# Fitting a minibinder to the loops of an exonuclease

The surface this binder covers is made mostly of loops. One offers a phenylalanine followed by lysines, while another sets a leucine among polar side chains, and helices border the site. It belongs to a 3'-5' exonuclease from unclassified Bacteroidota, and the sequence shown may be just one domain of that protein.

Target sequence: MNNSYQSKITKEEIAELPLTKFNEEIIVIDNKKKLEAIIADLKKERILGFDTETRPAFKKGRTNKVALLQLSSEHKAYLFRLNKIGLPDSLKEILSDDKTLKIGIAIRDDIKILQKLNKFEANSFVELQQFVKQFNIENNGMKKLAGIVLKSKISKAQQLSNWENETLTEAQLNYAATDAWICYKIYKKLSAI

Starting minibinder, 63 residues: DEEARRNRREFEAVALGYFRHYAETDDPEEREYIRDQLEILLEALGKANVEELEAYIRRVAAQ

A model of the two together, with the target as the first chain:
């Protein structure tokens, strides 16, 4: 098993890497009809990649309400349209569940914006920016971590798109699913050492 | 197609907003934040650098 990771990676090195994206089942939740069954499936997972999306604001320190919560396992990405369903109590139970790890990057702001919709105690969140340091990895951005750990590059082209669109585009769905799934994959790869 | 054109116009509007705020602020931390966001928009709008993006957005805004 190879335990050696680069401490840093350059934009030029990333440019040479193969592009990756999540290409399996994306489940969009924009109403509450199947919510209980979806939550029951999520409760079976011990590790979930985690991210949020918010419609961009132009000035630092200004934020819109969170529009999307992504939770991803190896083969499924669940995209909860929070601008349509809020943060239901059953969904916030996943965020408070200490038996399920939620893996993300720069998660403090994500947790705070979710808590504005419905209060919860955040339990068992793993911040990859801190977690990677034990592997002598000094970079902390998602593109760089994907390059170092997964030897892959990812697109950020949809990051500043409108997450409050009535219907999210295929490009938006792929982007959002990929971001959460990448966090899952990085954690799984590092933990298998 | 029409969805792709709508998405491009939305990215253009976001970029225009950031360029306006960049011109309106003297706060170096806010300026750095705005440049970081504009770097992300380069990929979305297919531009090589922030200077090319700015020229493009000025042309779009003049129409």
């Amino acid at each position: 098993m190879n335990n050696s990771y680069q401490s840093k990676i350059t934009k030029e090195e990333i440019a040479e890497l193969p592009l990756t994206k999540f290409n399996e089942e994306i489940i969009v939740i924009d109403n509450k009809k199947k919510l209980e069954a979806i939550i029951a499936d999520l409760k079976k997972e011990r590790i979930l990649g985690f991210d949020t999306e918010t419609r961009p604001a132009f000035k630092k320190g200004r934020t819109n309400k969170v529009a999307l919560l992504q939770l991803s396992s190896e083969h499924k990405a669940y995209l909860f349209r929070l601008n349509k369903i809020g943060l239901p109590d059953s969904l916030k139970e996943i965020l408070s569940d200490d038996k399920t790890l939620k893996i993300g990057i720069a998660i403090r702001d994500d947790i705070k914006i979710l808590q504005k919709l419905n209060k919860f105690e955040a339990n068992s969140f793993v911040e990859l920016q801190q977690f990677v340091k034990q592997f002598n990895i000094e970079n902390n951005g998602m593109k760089k971590l994907a390059g170092i750990v997964l030897k892959s590059k990812i697109s950020k082209a949809q990051q500043l798109s409108n997450w409050e669109n009535e219907t999210l585009t295929e490009a938006q769905l792929n982007y959002a699913a990929t971001d959460a799934w990448i966090c899952y994959k990085i954690y799984k790869k590092l933990s298998a050492i | 197609d029409e969805e792709a054109r709508r998405n491009r116009r939305e990215f253009e509007a976001v970029a225009l907003g950031y360029f306006r705020h960049y011109a309106e602020t003297d706060d170096p931390e806010e300026r750095e934040y705005i440049r970081d966001q504009l770097e992300i928009l380069l990929e979305a709008l297919g531009k090589a650098n922030v200077e090319e993006l700015e020229a493009y957005i000025r042309r779009v805004a003049a129409q």

All structures and outcomes here are computed, not measured in a laboratory.

At the outset, the binder's first helix lays F11 against target Q158, L160 and S161, and V14 and Y18 against target F58. Its second helix brings Y33, I40, L41, E43 and A44 to the site. Each trial mutates the running best, initially the starting design, and is compared with it. Mutations carry forward only when they improve on it.

## The patch at target K143 and S155

Problem: What is the expected affinity change for the E43Q variant?

Solution: A large decrease. Binder E43 forms a salt bridge with target K143, hydrogen-bonds to target S155 and the backbone of K156, and rests against S155 and A157. Glutamine has nearly the same shape but no charge, and with it the binder cannot be placed reliably. The negative charge probably anchors this end of the helix.

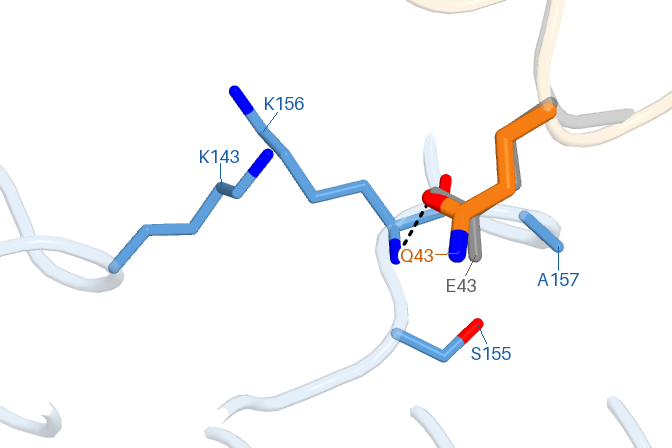
Binder mutation E43Q, with the old side chain in gray, the new one in orange, and target K143, S155, K156 and A157 in blue. Dashes in these pictures mark polar contacts in a single prediction; the text counts only contacts that most of the models share.

Problem: Is the design predicted to be a worse binder after E43L than the running best is?

Solution: Yes, it is predicted to bind far worse. Leucine can supply neither the salt bridge nor the side-chain hydrogen bonds, and again no dependable arrangement emerges. Hydrophobic bulk seems a poor match for this polar patch.

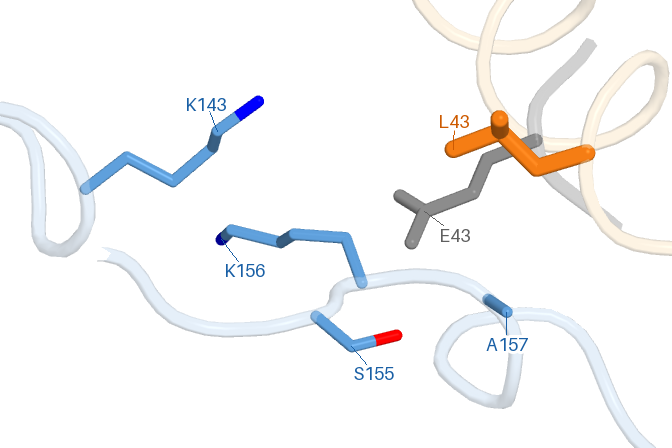
Binder mutation E43L beside target K143, S155, K156 and A157.

Problem: What is the net effect on modelled binding when the running best takes on E43A?

Solution: A net loss, though a milder one. Alanine removes the carboxylate and also leaves the binder's placement uncertain, so no contacts explain why it costs less. All three replacements lack the negative charge, the likely common cause. E43 stays.

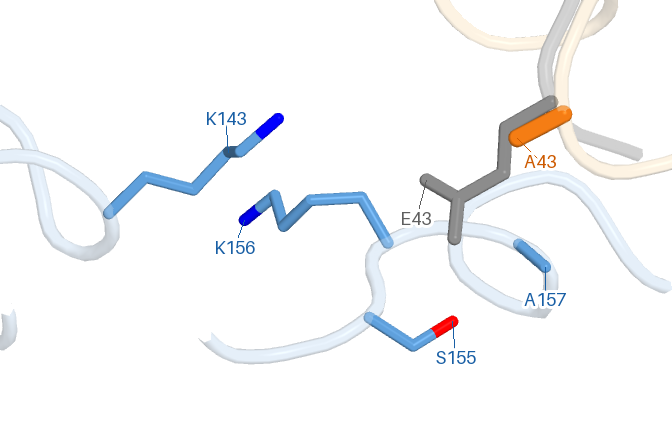
Binder mutation E43A with target K143, S155, K156 and A157.

## The second helix against target L160 and K60

Problem: Determine whether predicted binding rises after Q37V.

Solution: No, it falls steeply. Binder Q37 only grazes target L160, yet with valine there the complex has no trustworthy structure. So light a contact hardly explains the loss. Valine branches next to the backbone and is a poor helix former, which may disturb the second helix.

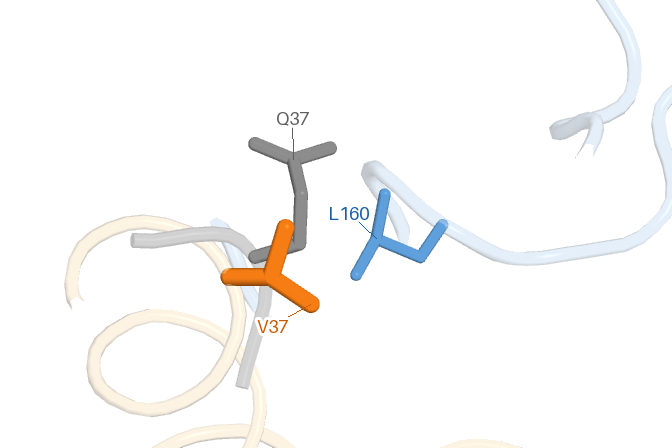
Binder mutation Q37V near target L160.

Problem: In your opinion, does Y33W push the expected affinity up or down?

Solution: Up, by a wide margin. Binder Y33 leans on target K60 alone, whereas tryptophan spreads across F58, K59 and K60. Its broad ring plausibly suits both the phenylalanine and the hydrocarbon stems of the lysines. Hydrogen bonds also appear from binder E10 to target N165 and from binder E30 to the backbone of target K60. The Y33W variant becomes the running best.

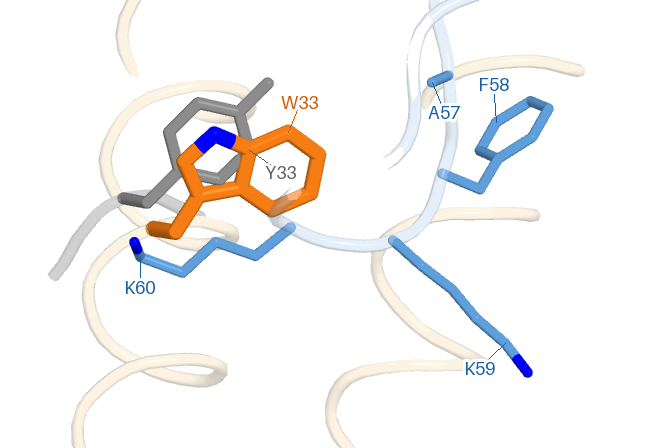
Binder mutation Y33W with target A57, F58, K59 and K60.

Problem: What consequence does E29D have for computed binding to the target?

Solution: Essentially none. Binder residue 29 brushes target K60 as either glutamate or the shorter aspartate. The charge is preserved and the reach seems to matter little, so E29 remains.

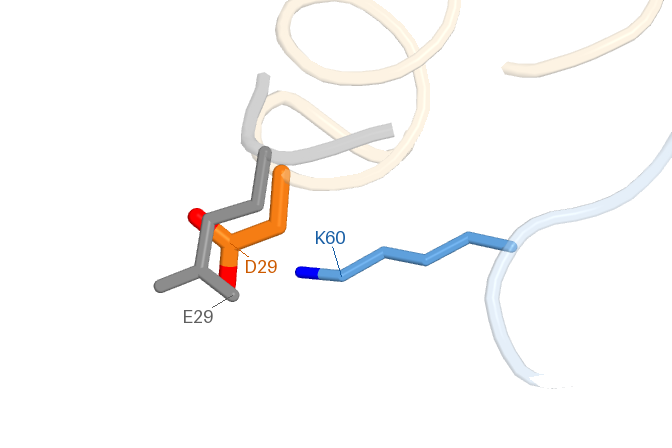
Binder mutation E29D near target K60.

## Both helices along the target's F58 loop

Problem: What affinity change would you expect for the F11L/V14Y variant?

Solution: A large decrease is predicted. At binder position 11, leucine keeps hold of target L160 but gives up Q158 and S161. At position 14, tyrosine still meets target F58 and lies against P56, hydrogen-bonding to its backbone. Meanwhile binder E30 loses its grip on target K60. The smaller residue may leave a gap, or the larger may shift the loop; the pair does not tell us which.

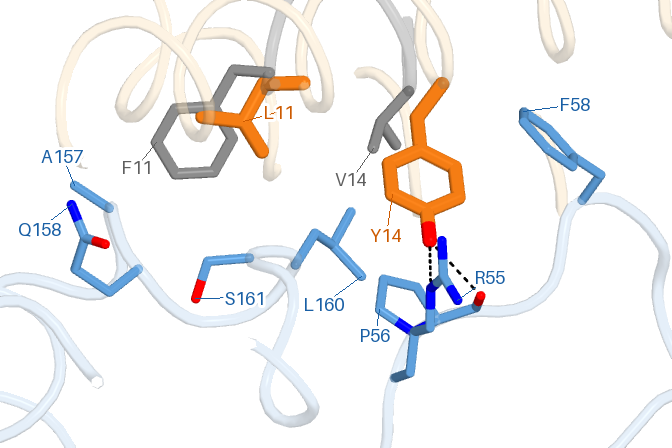
Binder mutations F11L/V14Y among target residues including P56, F58, Q158, L160 and S161.

Problem: Is the E29L/W33F variant modelled as a worse binder than the running best?

Solution: Yes, much worse. Leucine loses binder E29's light touch on target K60, and phenylalanine makes no lasting contact where binder W33 covers target F58, K59 and K60. Binder Q37 settles onto target L160, but the hydrogen bond from binder E10 to target N165 disappears. Losing the tryptophan is a natural suspect, although neither mutation is tested alone.

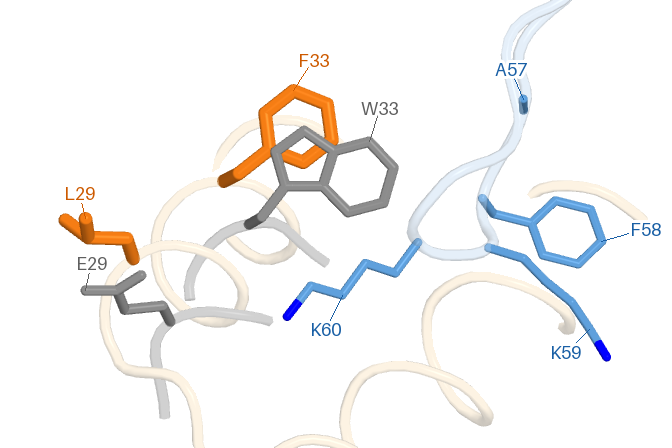
Binder mutations E29L/W33F with target A57, F58, K59 and K60.

## The rim at target T169

Problem: What is the net effect on predicted binding when the running best is altered to give E3H?

Solution: No net effect. Binder E3, near the start of the first helix, rests on target T169, and histidine only skims it. This outlying contact apparently contributes little, and E3 is kept.

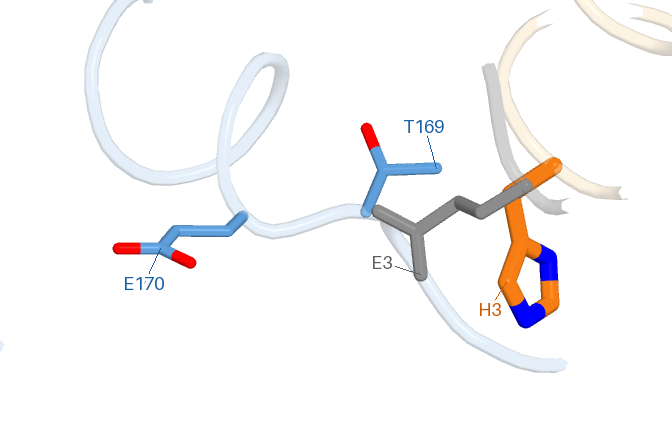
Binder mutation E3H beside target T169 and E170.

## The space beside target L160

Problem: Determine whether computed binding rises after Q37W.

Solution: No, it falls sharply. Tryptophan presses on target L160 more fully than glutamine does, but binder E10 loses its bond to target N165, and binder E30 comes away from target K60. The bulky ring may gain its local contact by displacing the rest of the interface.

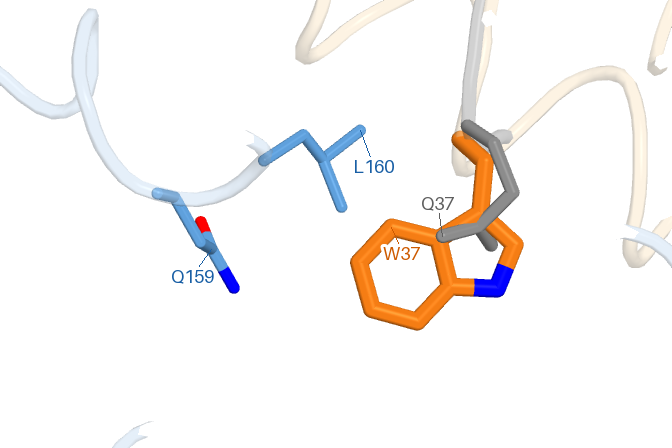
Binder mutation Q37W with target Q159 and L160.

Problem: Would you say Q37M moves the predicted affinity up or down?

Solution: Neither, it seems. Methionine also sits against target L160, without those losses elsewhere, yet the closer contact brings no clear benefit. The position appears to accept slender, flexible side chains better than valine's branching or tryptophan's bulk. Q37 stays.

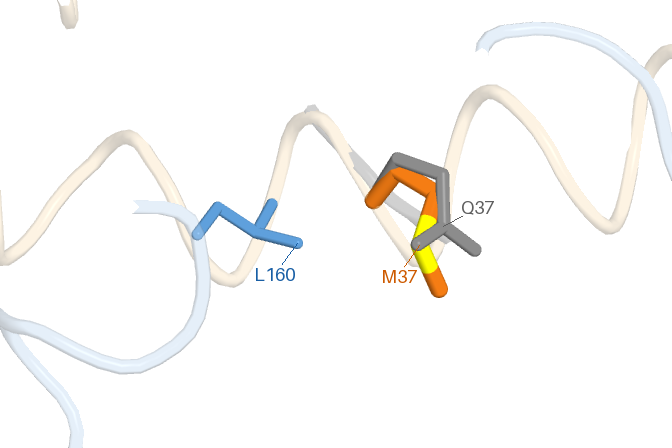
Binder mutation Q37M beside target L160.

## From target K59 across to L160

Problem: What consequence does H21A have for modelled binding?

Solution: It becomes stronger. Binder H21, on the first helix, lies against target K59, while alanine merely brushes target F58. The contacts alone do not explain the gain. Perhaps histidine crowds the loop, or alanine steadies the helix. H21A joins Y33W in the running best.

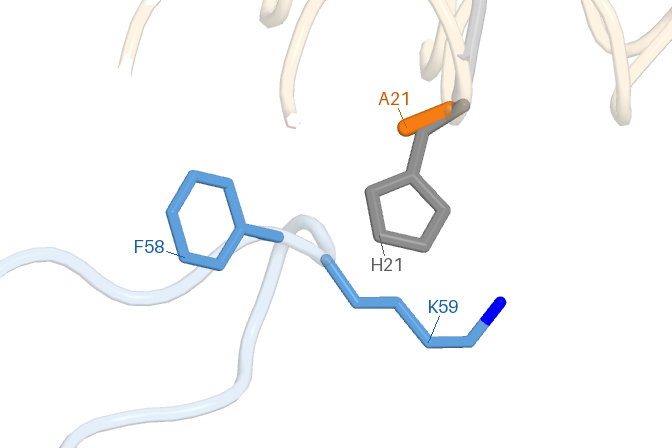
Binder mutation H21A with target F58 and K59.

Problem: How is affinity expected to change for the E30L/L41A variant?

Solution: It decreases greatly, and the binder adopts a different pose. Before, binder E30 hydrogen-bonds to the backbone of target K60, and binder L41 rests on target L160. Afterward, L30 meets target A157, Q158 and S161, while A41 meets target F58. The two positions have effectively traded loops, and neither mutation can be singled out as the cause.

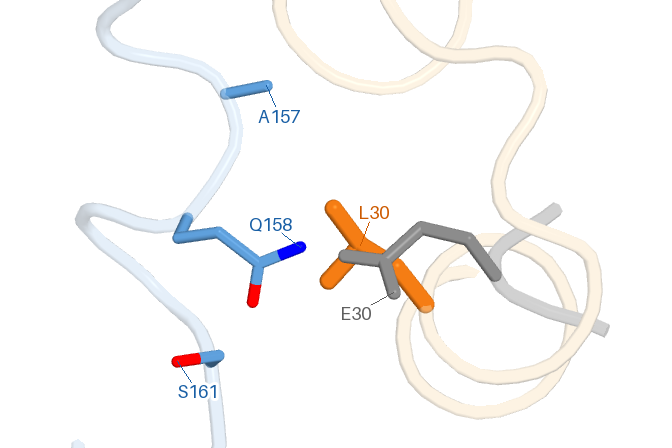
Binder mutation E30L with target A157, Q158 and S161, the old binder overlaid on the new pose.

Problem: After I40G, is the design predicted to bind worse than the running best?

Solution: Yes, it is. Binder I40 covers target Q159 and L160, whereas glycine scarcely reaches L160. The lost hydrophobic surface is a likely reason, and glycine's flexibility may also loosen the second helix.

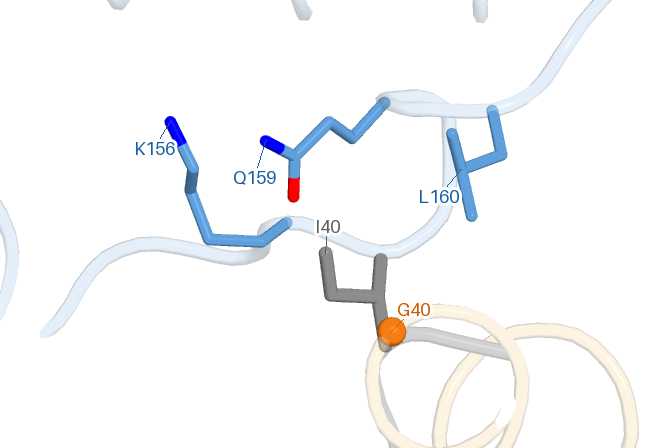
Binder mutation I40G with target K156, Q159 and L160.

Problem: What net effect does E30I have on computed binding?

Solution: A heavy net loss. Isoleucine's side chain cannot reproduce the hydrogen bond to the backbone of target K60, and it finds no stable partner. Binder E10 also loses target N165, and binder V14 loses target P56. A polar group at position 30 seems to help keep the wider interface aligned.

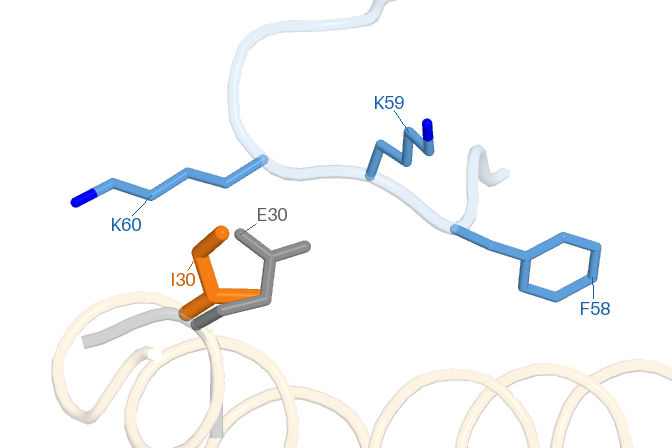
Binder mutation E30I near target F58, K59 and K60.

## The surface around target Q158 and N162

Problem: Determine whether modelled binding rises after N7Q/E10F.

Solution: Yes, it rises. On the binder's first helix, N7 only just reaches target Q158, and the longer glutamine hydrogen-bonds to it. At position 10, phenylalanine trades the hydrogen bond to target N165 for contact with target P56, S161 and N162; aromatic rings often sit well against proline. Either mutation or both may account for the gain, and both enter the running best.

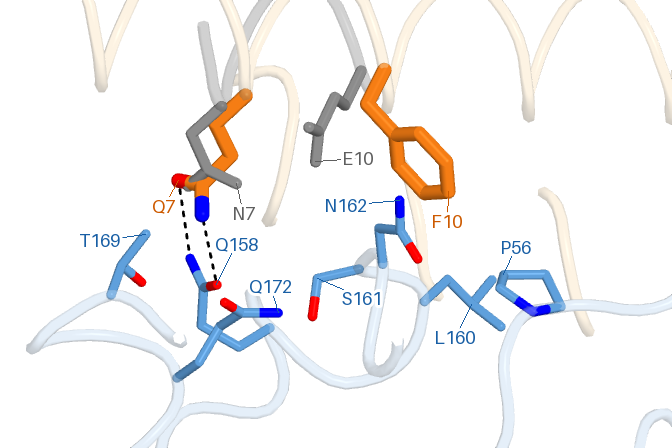
Binder mutations N7Q/E10F among target residues including P56, Q158, S161 and N162.

## The backbone of target K60

Problem: What is your view: does E30Q push the expected affinity up or down?

Solution: Neither direction, it seems. Glutamine keeps both the backbone hydrogen bond and the contact with target K60, though it no longer lies against K59. Compare binder position 43, where the same substitution is very costly. There the charge appears essential, while here hydrogen bonding appears sufficient. E30 is retained.

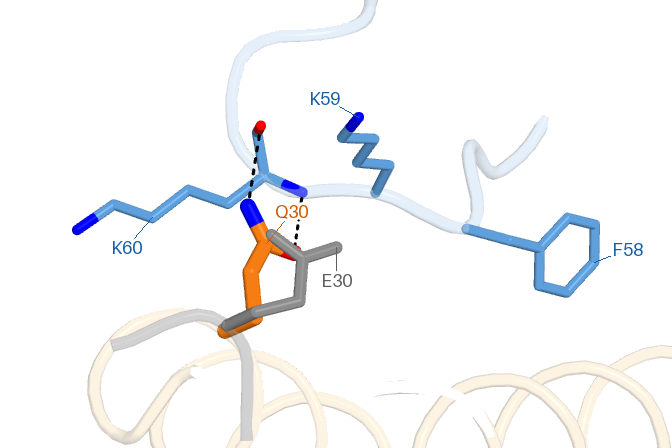
Binder mutation E30Q with target F58, K59 and K60.

## The interface as a whole

The best design overall carries N7Q/E10F/H21A/Y33W. It is predicted to bind far better than the starting design, with a confidently modelled interface.

Final sequence: DEEARRQRRFFEAVALGYFRAYAETDDPEEREWIRDQLEILLEALGKANVEELEAYIRRVAAQ

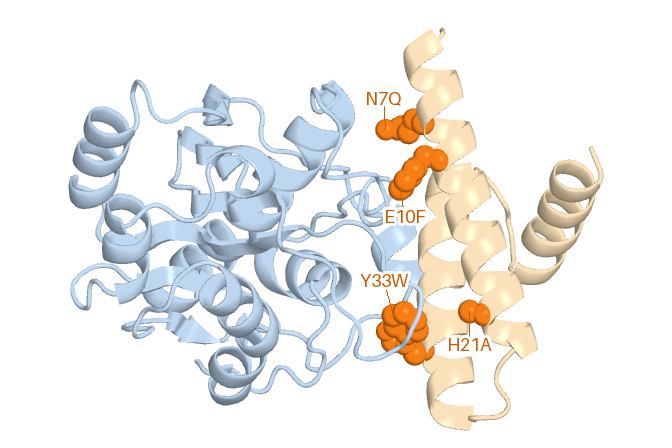
The final complex, with the target in pale blue, the binder in pale orange, and the side chains that differ from the start as orange spheres.

Along the target's F58 loop, the predictions favor a broad tryptophan ring at binder position 33, a hydrogen-bonding glutamate or glutamine at 30, and a small alanine at 21, alongside binder V14 and Y18. Around target L160 they favor keeping the hydrophobic cover of binder F11, I40 and L41, with the Q7 and F10 pair extending the first helix's contacts. Facing target K143, they favor a negatively charged glutamate at binder position 43.

The binder has some latitude for histidine at 3, aspartate at 29 and methionine at 37. The predictions argue against neutralizing 43, placing a hydrophobic residue at 30, stripping the side chain from 40, or putting valine or tryptophan at 37. They also disfavor the pairs F11L/V14Y, E29L/W33F and E30L/L41A, each of which gives up established contacts with the target's loops.